# Mutations in a minibinder against the J domain of dnaJ 20

The target is the J domain of the chloroplastic chaperone protein dnaJ 20 from *Arabidopsis thaliana*.

Target sequence: SFYDLLGVTESVTLPEIKQAYKQLARKYHPDVSPPDRVEEYTDRFIRVQEAYETLSDPRRRVLYDRDL

Starting binder sequence: MKEVFDLMREVAEDAKDNKEKFLRILRSAIEAYEEGDYEDADDLVANLARILVVYLEKSGKPEDIKLAKKVKREAKKAIKELRELRAQ

Backbone model:
């Protein structure tokens, strides 16, 4: 789920979603990423961004949660 | 910073199905920079630059490979600027 991608629970608040997103951007930073896993980390961050966009918008989050 | 943001926008606008995903990351990076959150801006610029470089290099077209090199140069300059701002 998008919650799993961000490493948070389904009861998460918007500030917690933002903090998780920032922490993952730090974790996936190219300076600390394995050079032989560039495409993997690129793909992971794109998915993290999608989760953030969905869960940080109250309307989209409600719709996403209904389909779980 | 304007130079890297304008370049990233140019690349994202031509990214077809990926356009909106790339533009949303760019917006997050610009917002962090404008709010003075230079550590967050550093992380977002670095991640977006890698995304754009991978996207452009997968194309294999000479013009896209040149553009990927330009993205790398501008991102390095931007990250240096952000780190200097953090140190103030």
């Amino acid at each position: 789920s998008f919650y799993d991608l961000l490493g948070v629970t389904e009861s998460v608040t918007l500030p917690e979603i933002k903090q998780a997103y920032k922490q993952l951007a730090r974790k996936y930073h190219p300076d600390v990423s394995p050079p032989d896993r560039v495409e993997e980390y690129t793909d992971r961050f794109i998915r993290v961004q999608e989760a953030y966009e969905t869960l940080s918008d109250p309307r989209r989050r409600v719709l996403y949660d209904r389909d779980l | 910073m304007k130079e890297v943001f304008d370049l990233m926008r140019e690349v994202a606008e031509d990214a077809k199905d990926n356009k909106e995903k790339f533009l949303r990351i760019l917006r997050s990076a610009i917002e962090a920079y404008e709010e003075g959150d230079y550590e967050d801006a550093d992380d977002l610029v670095a991640n977006l630059a890698r995304i754009l470089v991978v996207y452009l290099e997968k194309s294999g077209k000479p013009e896209d490979i040149k553009l990927a090199k330009k993205v790398k140069r501008e991102a390095k300059k931007a990250i240096k600027e952000l780190r200097e701002l953090r140190a103030q």

All structures are predicted, and every binding outcome is computed from their interfaces rather than measured.

## Tryptophan in place of Asp40

The binder's Asp40 forms salt bridges with target Lys22 and Arg26. The tryptophan candidate looks like a step backward in predicted binding from the parent, the best design so far, which stays until a candidate improves on it. The ring lies against target Tyr21, Lys22 and Ala25, but this packing apparently cannot replace the charge pairing.

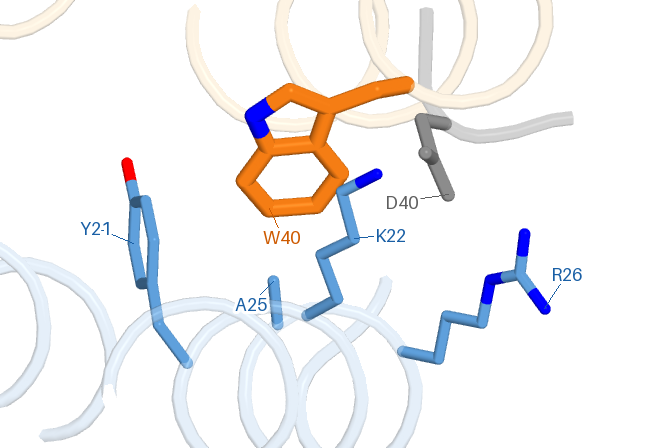
Tryptophan (new, orange) in place of Asp40 (old, gray), with target Tyr21, Lys22, Ala25 and Arg26 (blue). The close-ups each come from a single predicted structure, whose polar contacts are dashed; some don't hold up in repeat predictions, and the text doesn't count them.

## Lysine in place of Asn47

Binder Asn47 hydrogen-bonds to the target's Ala25 backbone and touches its Phe45. With lysine, predicted binding worsens sharply. No reliable arrangement of the complex emerges; a long, charged side chain probably fits this site poorly.

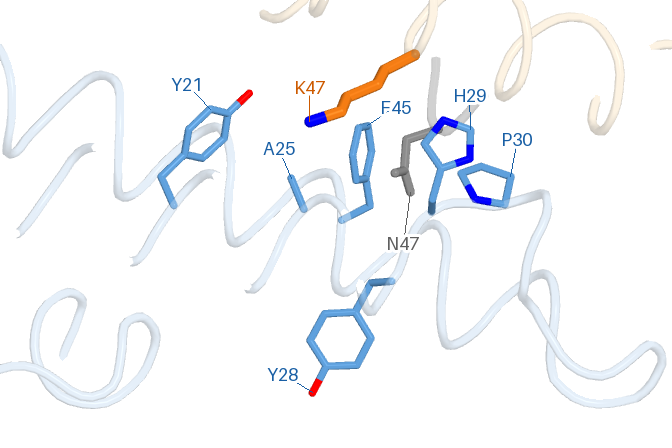
Lysine in place of Asn47, with target Ala25, Tyr28 and Phe45.

## Tyrosine in place of Arg83

Arg83, on the binder's fourth helix, pairs with target Asp31. Introduced here, tyrosine is a neutral change for predicted binding. It makes no lasting target contact, suggesting that the salt bridge is dispensable. The parent is retained.

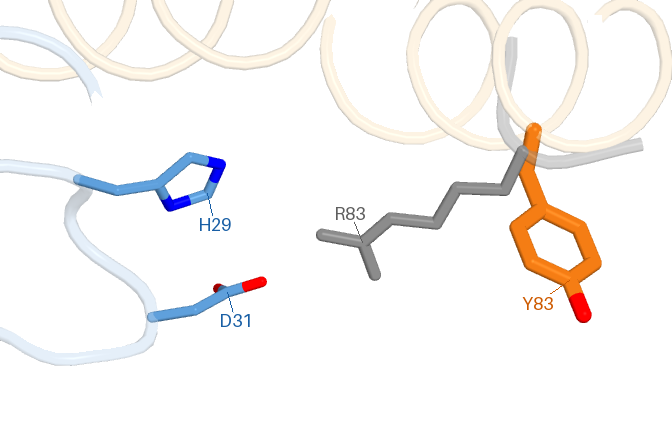
Tyrosine in place of Arg83, with target His29 and Asp31.

## Valine in place of Arg50

From the binder's third helix, Arg50 hydrogen-bonds to the target's Ser33, Thr42 and Tyr28 backbone while resting against its Pro30, Val38 and Tyr41. The valine mutant looks like a large step backward in predicted binding. It cannot be placed with confidence, plausibly because valine lacks both the reach and the hydrogen-bond donors for this network.

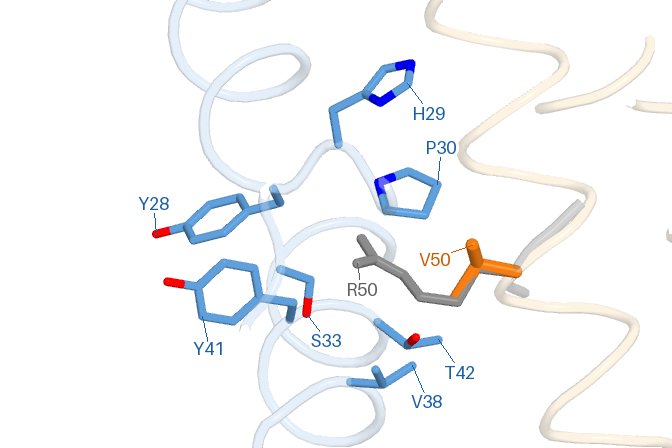
Valine in place of Arg50, with target Tyr28, Ser33 and Thr42.

## Valine in place of Glu39

The binder's Glu39 only grazes target Arg26. With valine, predicted binding holds, and the parent stays. Valine is equally peripheral, and the accompanying loss of binder Asp40's salt bridge to target Arg26 seems tolerable.

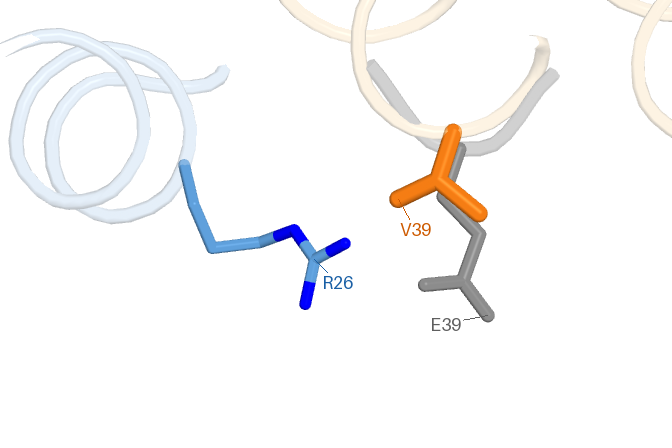
Valine in place of binder Glu39, with target Arg26.

## Glutamine in place of Asp42

Binder Asp42 hydrogen-bonds to His29 in a target loop. Introduced here, glutamine is a major setback for predicted binding. The binding mode becomes uncertain, perhaps because of the added length or the missing charge.

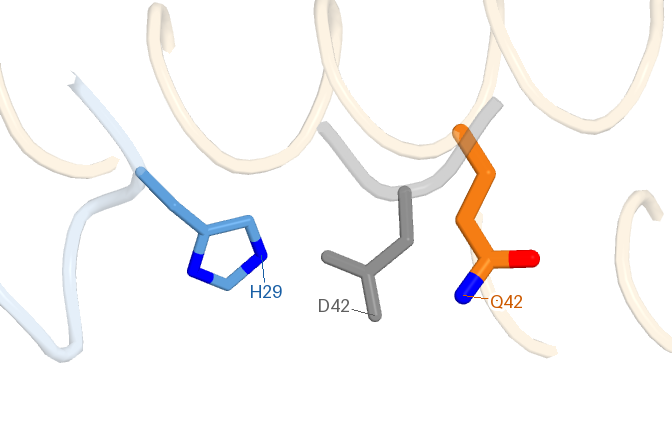
Glutamine in place of Asp42, with target His29.

## Isoleucine in place of Arg24

Arg24, on the binder's second helix, forms a salt bridge with target Glu53 but lies near the target's positive Arg60. The isoleucine mutant looks like a step backward in modelled binding. Isoleucine still touches Glu53, and binder Lys58 gains a salt bridge to target Glu39, but leaving Glu53 without its polar partner may outweigh any relief from repulsion.

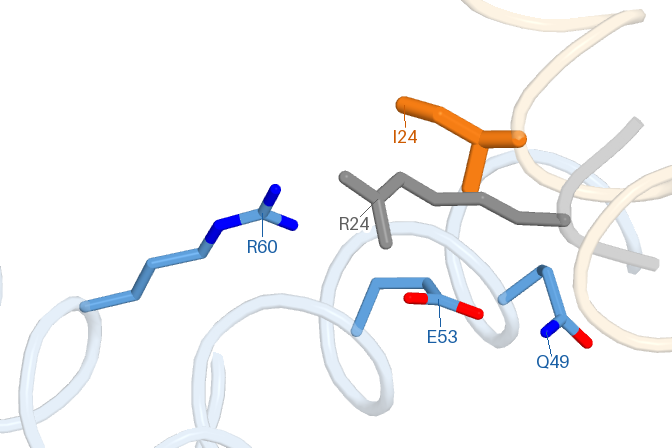
Isoleucine in place of Arg24, with target Gln49, Glu53 and Arg60.

## Histidine in place of Arg50

This mutation returns to binder Arg50 and its hydrogen bonds to target Tyr28, Ser33 and Thr42. The consequence is much weaker predicted binding. No dependable complex is obtained: although polar, histidine is probably too short to span these partners.

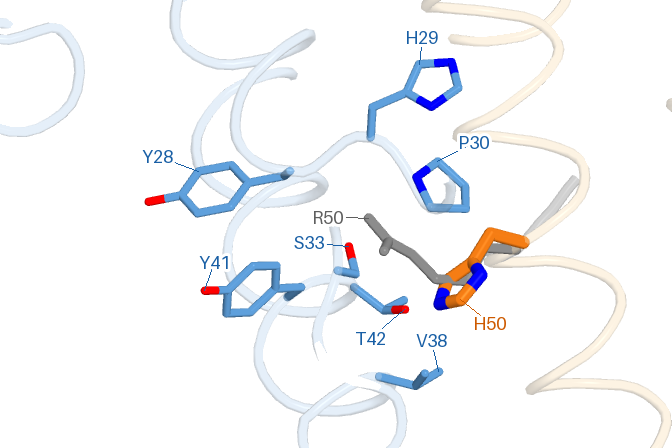
Histidine in place of Arg50, with target Tyr28, Ser33 and Thr42.

## Asparagine in place of Asp42

Asparagine matches the size of binder Asp42, the partner of target His29, but is uncharged. In this binder it is a severe setback for predicted binding. The complex is again ill-defined, and the failure of both amides points to a need for the carboxylate itself.

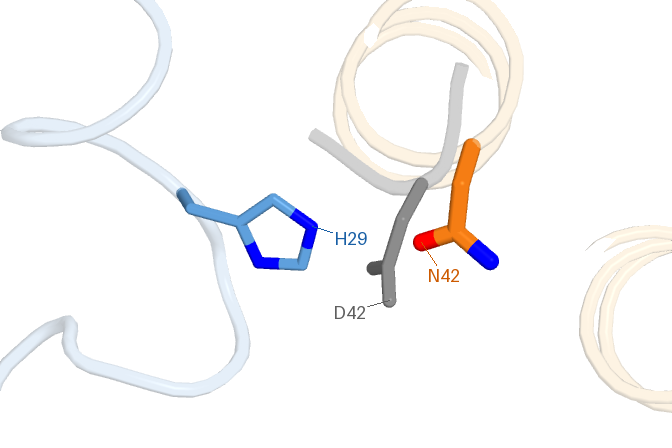
Asparagine in place of Asp42, with target His29.

## Histidine in place of Ile25

Binder Ile25 sits against target Phe45 and Gln49. The histidine mutant looks far weaker in the predictions. It finds no settled position on the target, possibly because a polar ring substitutes poorly for aliphatic packing.

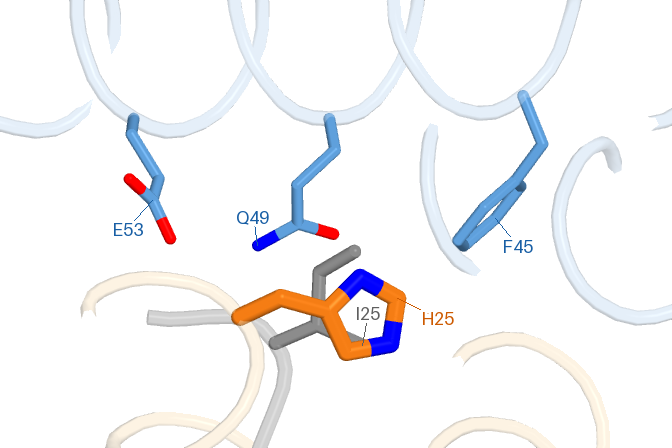
Histidine in place of Ile25, with target Phe45, Gln49 and Glu53.

## Serine in place of Ile25

Serine removes most of the bulk that binder Ile25 presents to target Phe45 and Gln49. Predicted binding worsens greatly. Here too the placement is unreliable, consistent with a need for a sizeable hydrophobic side chain.

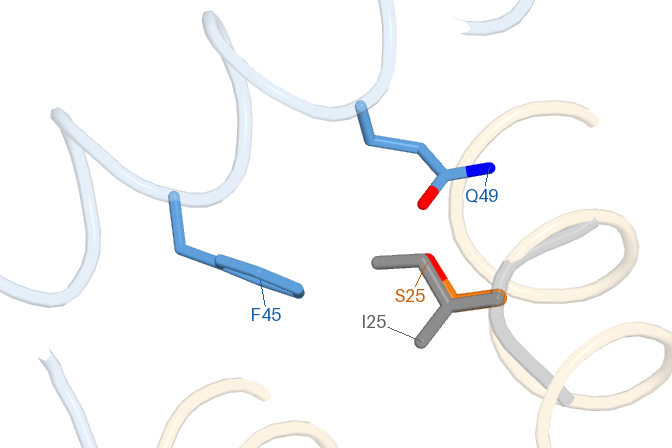
Serine in place of Ile25, overlaid on the parent's pose, with target Phe45 and Gln49.

## Serine in place of Arg24

Binder Arg24 pairs with target Glu53 close to target Arg60. Introduced here, serine is a large improvement for predicted binding, and this candidate becomes the parent. Ser24 hydrogen-bonds to target Gln49 and Glu53, and its backbone also bonds to Gln49. Binder Arg27 takes over the Glu53 salt bridge, while binder Lys58 pairs with target Glu39. Since isoleucine also removes the charge yet fares worse, the new polar network is a likelier cause than relief from repulsion alone.

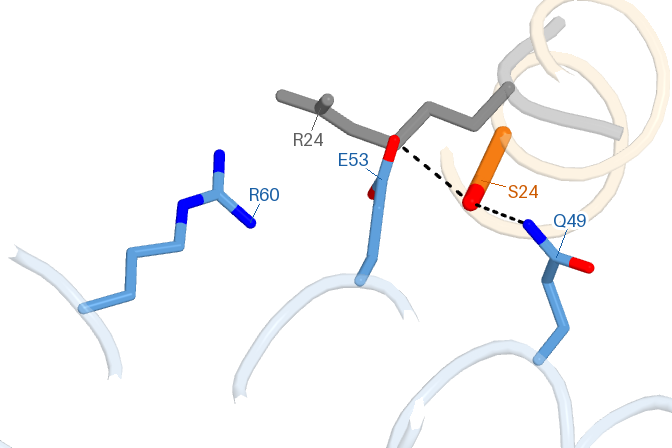
Serine in place of Arg24, with target Gln49, Glu53 and Arg60.

## Glutamate in place of Asp43

Binder Asp43 nestles against target Ala25, Arg26 and His29, forming a salt bridge with the arginine. Against the new parent, the glutamate mutant looks like a large step backward in predicted binding. The bridge survives, but the Ala25 contact and binder Asp42's bond to His29 disappear, so the extra length probably disturbs a close fit.

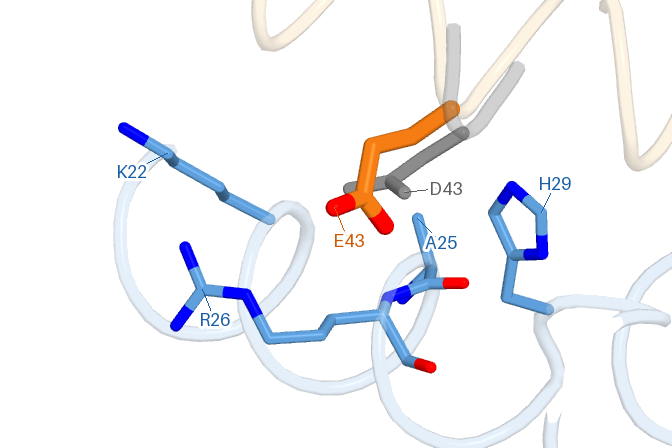
Glutamate in place of Asp43, with target Ala25, Arg26 and His29.

## Phenylalanine in place of Ser28

Binder Ser28 touches target Tyr21 and hydrogen-bonds to target Gln49. With phenylalanine, modelled binding worsens. The ring meets target Gln49 and Tyr52, but the hydroxyl is gone and binder Ser24 loses its backbone bond to Gln49, suggesting crowding.

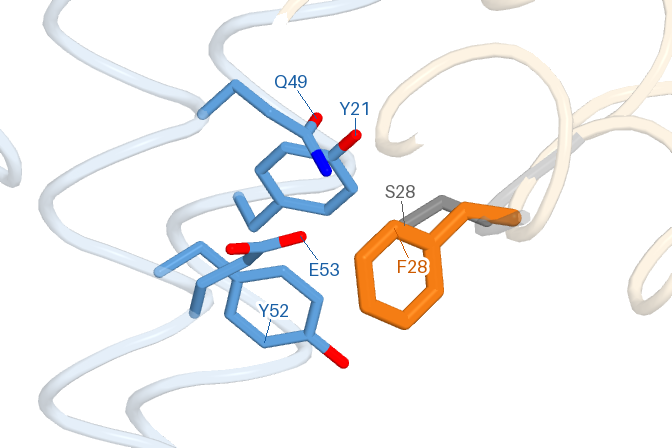
Phenylalanine in place of Ser28, with target Tyr21, Gln49 and Tyr52.

## Serine in place of Ile25, alongside Ser24

In the current parent, Ile25 still contacts target Phe45 and Gln49. Introduced into this background, serine is again a major setback for predicted binding. It touches Gln49 but not Phe45, and hydrogen bonds to Gln49 from binder Ser28 and the Ser24 backbone vanish. Hydrophobic packing thus appears to support the neighbouring polar contacts.

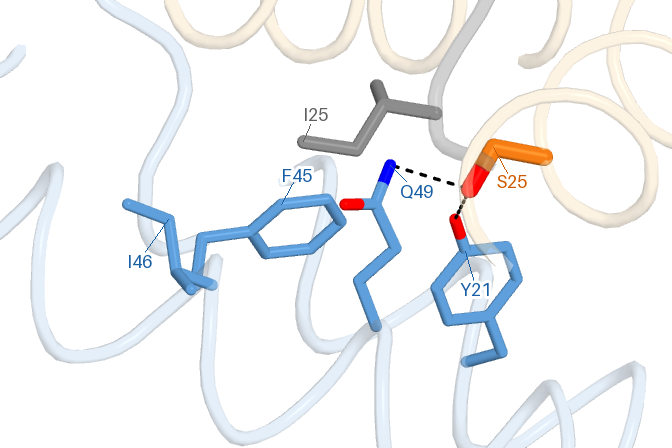
Serine in place of Ile25, with target Phe45, Ile46 and Gln49.

## Tryptophan in place of Ser28

A still larger ring replaces binder Ser28 beside target Tyr21 and Gln49. This mutant looks like a step backward in computed binding. Tryptophan reaches target Tyr52, but binder Ser24 loses its backbone bond and binder Arg27 its salt bridge, again implying too much bulk.

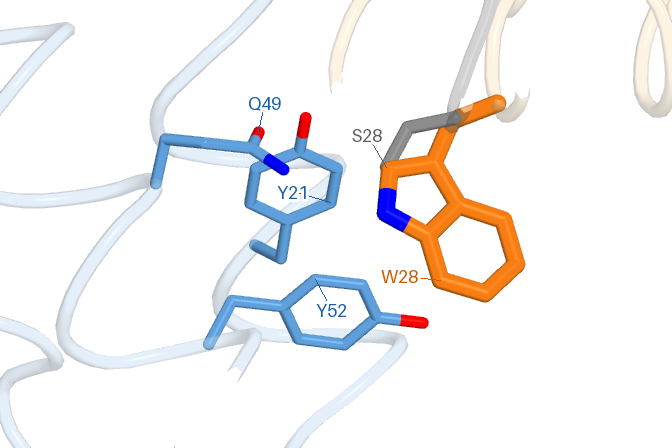
Tryptophan in place of Ser28, with target Tyr21, Gln49 and Tyr52.

## Arginine in place of Asp40

This mutation reverses the charge of binder Asp40, which pairs with target Lys22. Predicted binding falls steeply. Arginine holds no stable contact and is probably repelled by this basic patch; as with tryptophan, the acid appears to be missed.

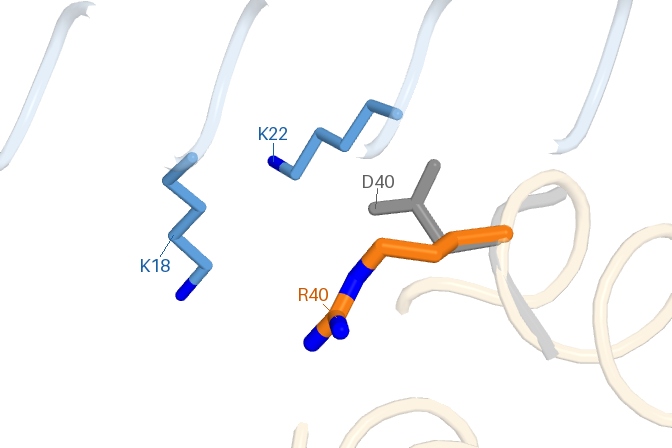
Arginine in place of Asp40, with target Lys18 and Lys22.

## Phenylalanine in place of Asn47

Binder Asn47 bonds to the target's Ala25 backbone and touches its Tyr28 and Phe45. Introduced here, phenylalanine is a severe setback for predicted binding. The ring adds contacts with target His29, Pro30 and Thr42, but the backbone bond is lost, and binder Asp42 and Asp43 lose contacts too. Together with lysine, this suggests that the site needs a compact polar group.

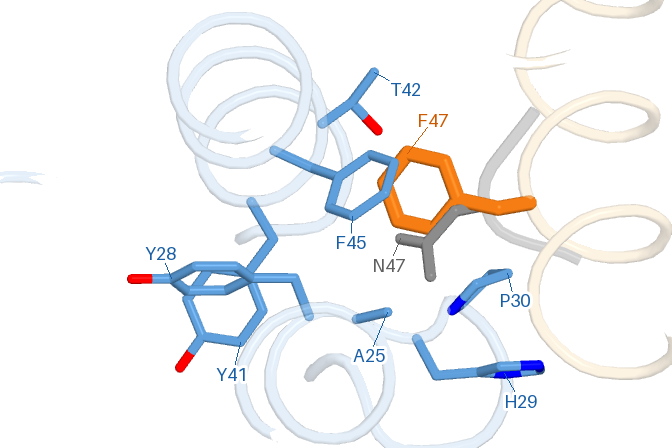
Phenylalanine in place of Asn47, with target Ala25, Tyr28, His29 and Phe45.

## Alanine in place of Ile51

Binder Ile51 lies against target Thr42, Phe45 and Ile46. The alanine mutant looks like an improvement in predicted binding and is kept. Alanine only brushes Thr42 and Ile46, while binder Val54 gains contact with target Glu39. The helix may settle more comfortably, although the contacts alone do not explain the gain.

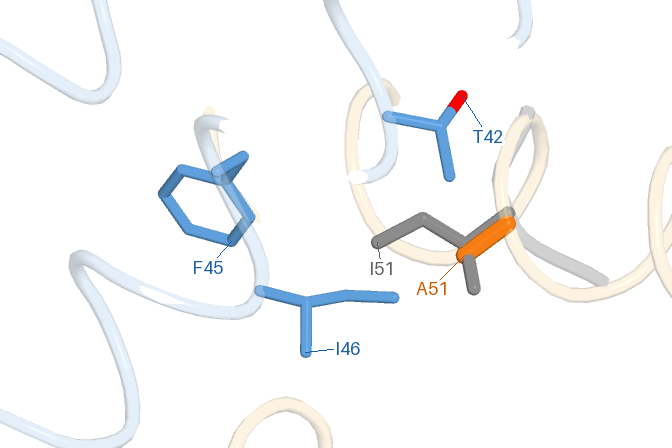
Alanine in place of Ile51, with target Thr42, Phase45 and Ile46.

## What this target wants from a binder

The best design carries serine in place of Arg24 and alanine in place of Ile51. Its interface is confidently modelled, and its predicted binding is far better than that of the starting binder.

Final binder sequence: MKEVFDLMREVAEDAKDNKEKFLSILRSAIEAYEEGDYEDADDLVANLARALVVYLEKSGKPEDIKLAKKVKREAKKAIKELRELRAQ

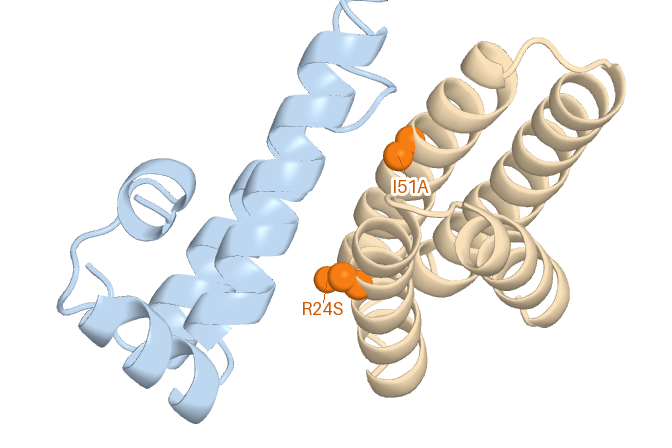
The final complex, with the target pale blue, the binder pale orange and side chains differing from the start as orange spheres.

On the binder's third helix, the predictions favor aspartates at positions 40, 42 and 43, facing target Lys22, His29 and Arg26 respectively. They also favor a compact asparagine at 47 for the target's Ala25 backbone, a long arginine at 50 for the region around its Ser33, and alanine over isoleucine at 51. On the second helix, they favor hydrophobic Ile25 against target Phe45, flanked by serines at 24 and 28 that hydrogen-bond to target Gln49.

Binder positions 39 and 83 tolerate the one substitution tried at each. The predictions argue against removing the acid at 40 or 42, lengthening it at 43, shortening Arg50, making position 25 polar, or adding bulk at 28 or 47. The aromatic rings tried at 28, 40 and 47 all find new contacts, but displace polar interactions that appear to matter more.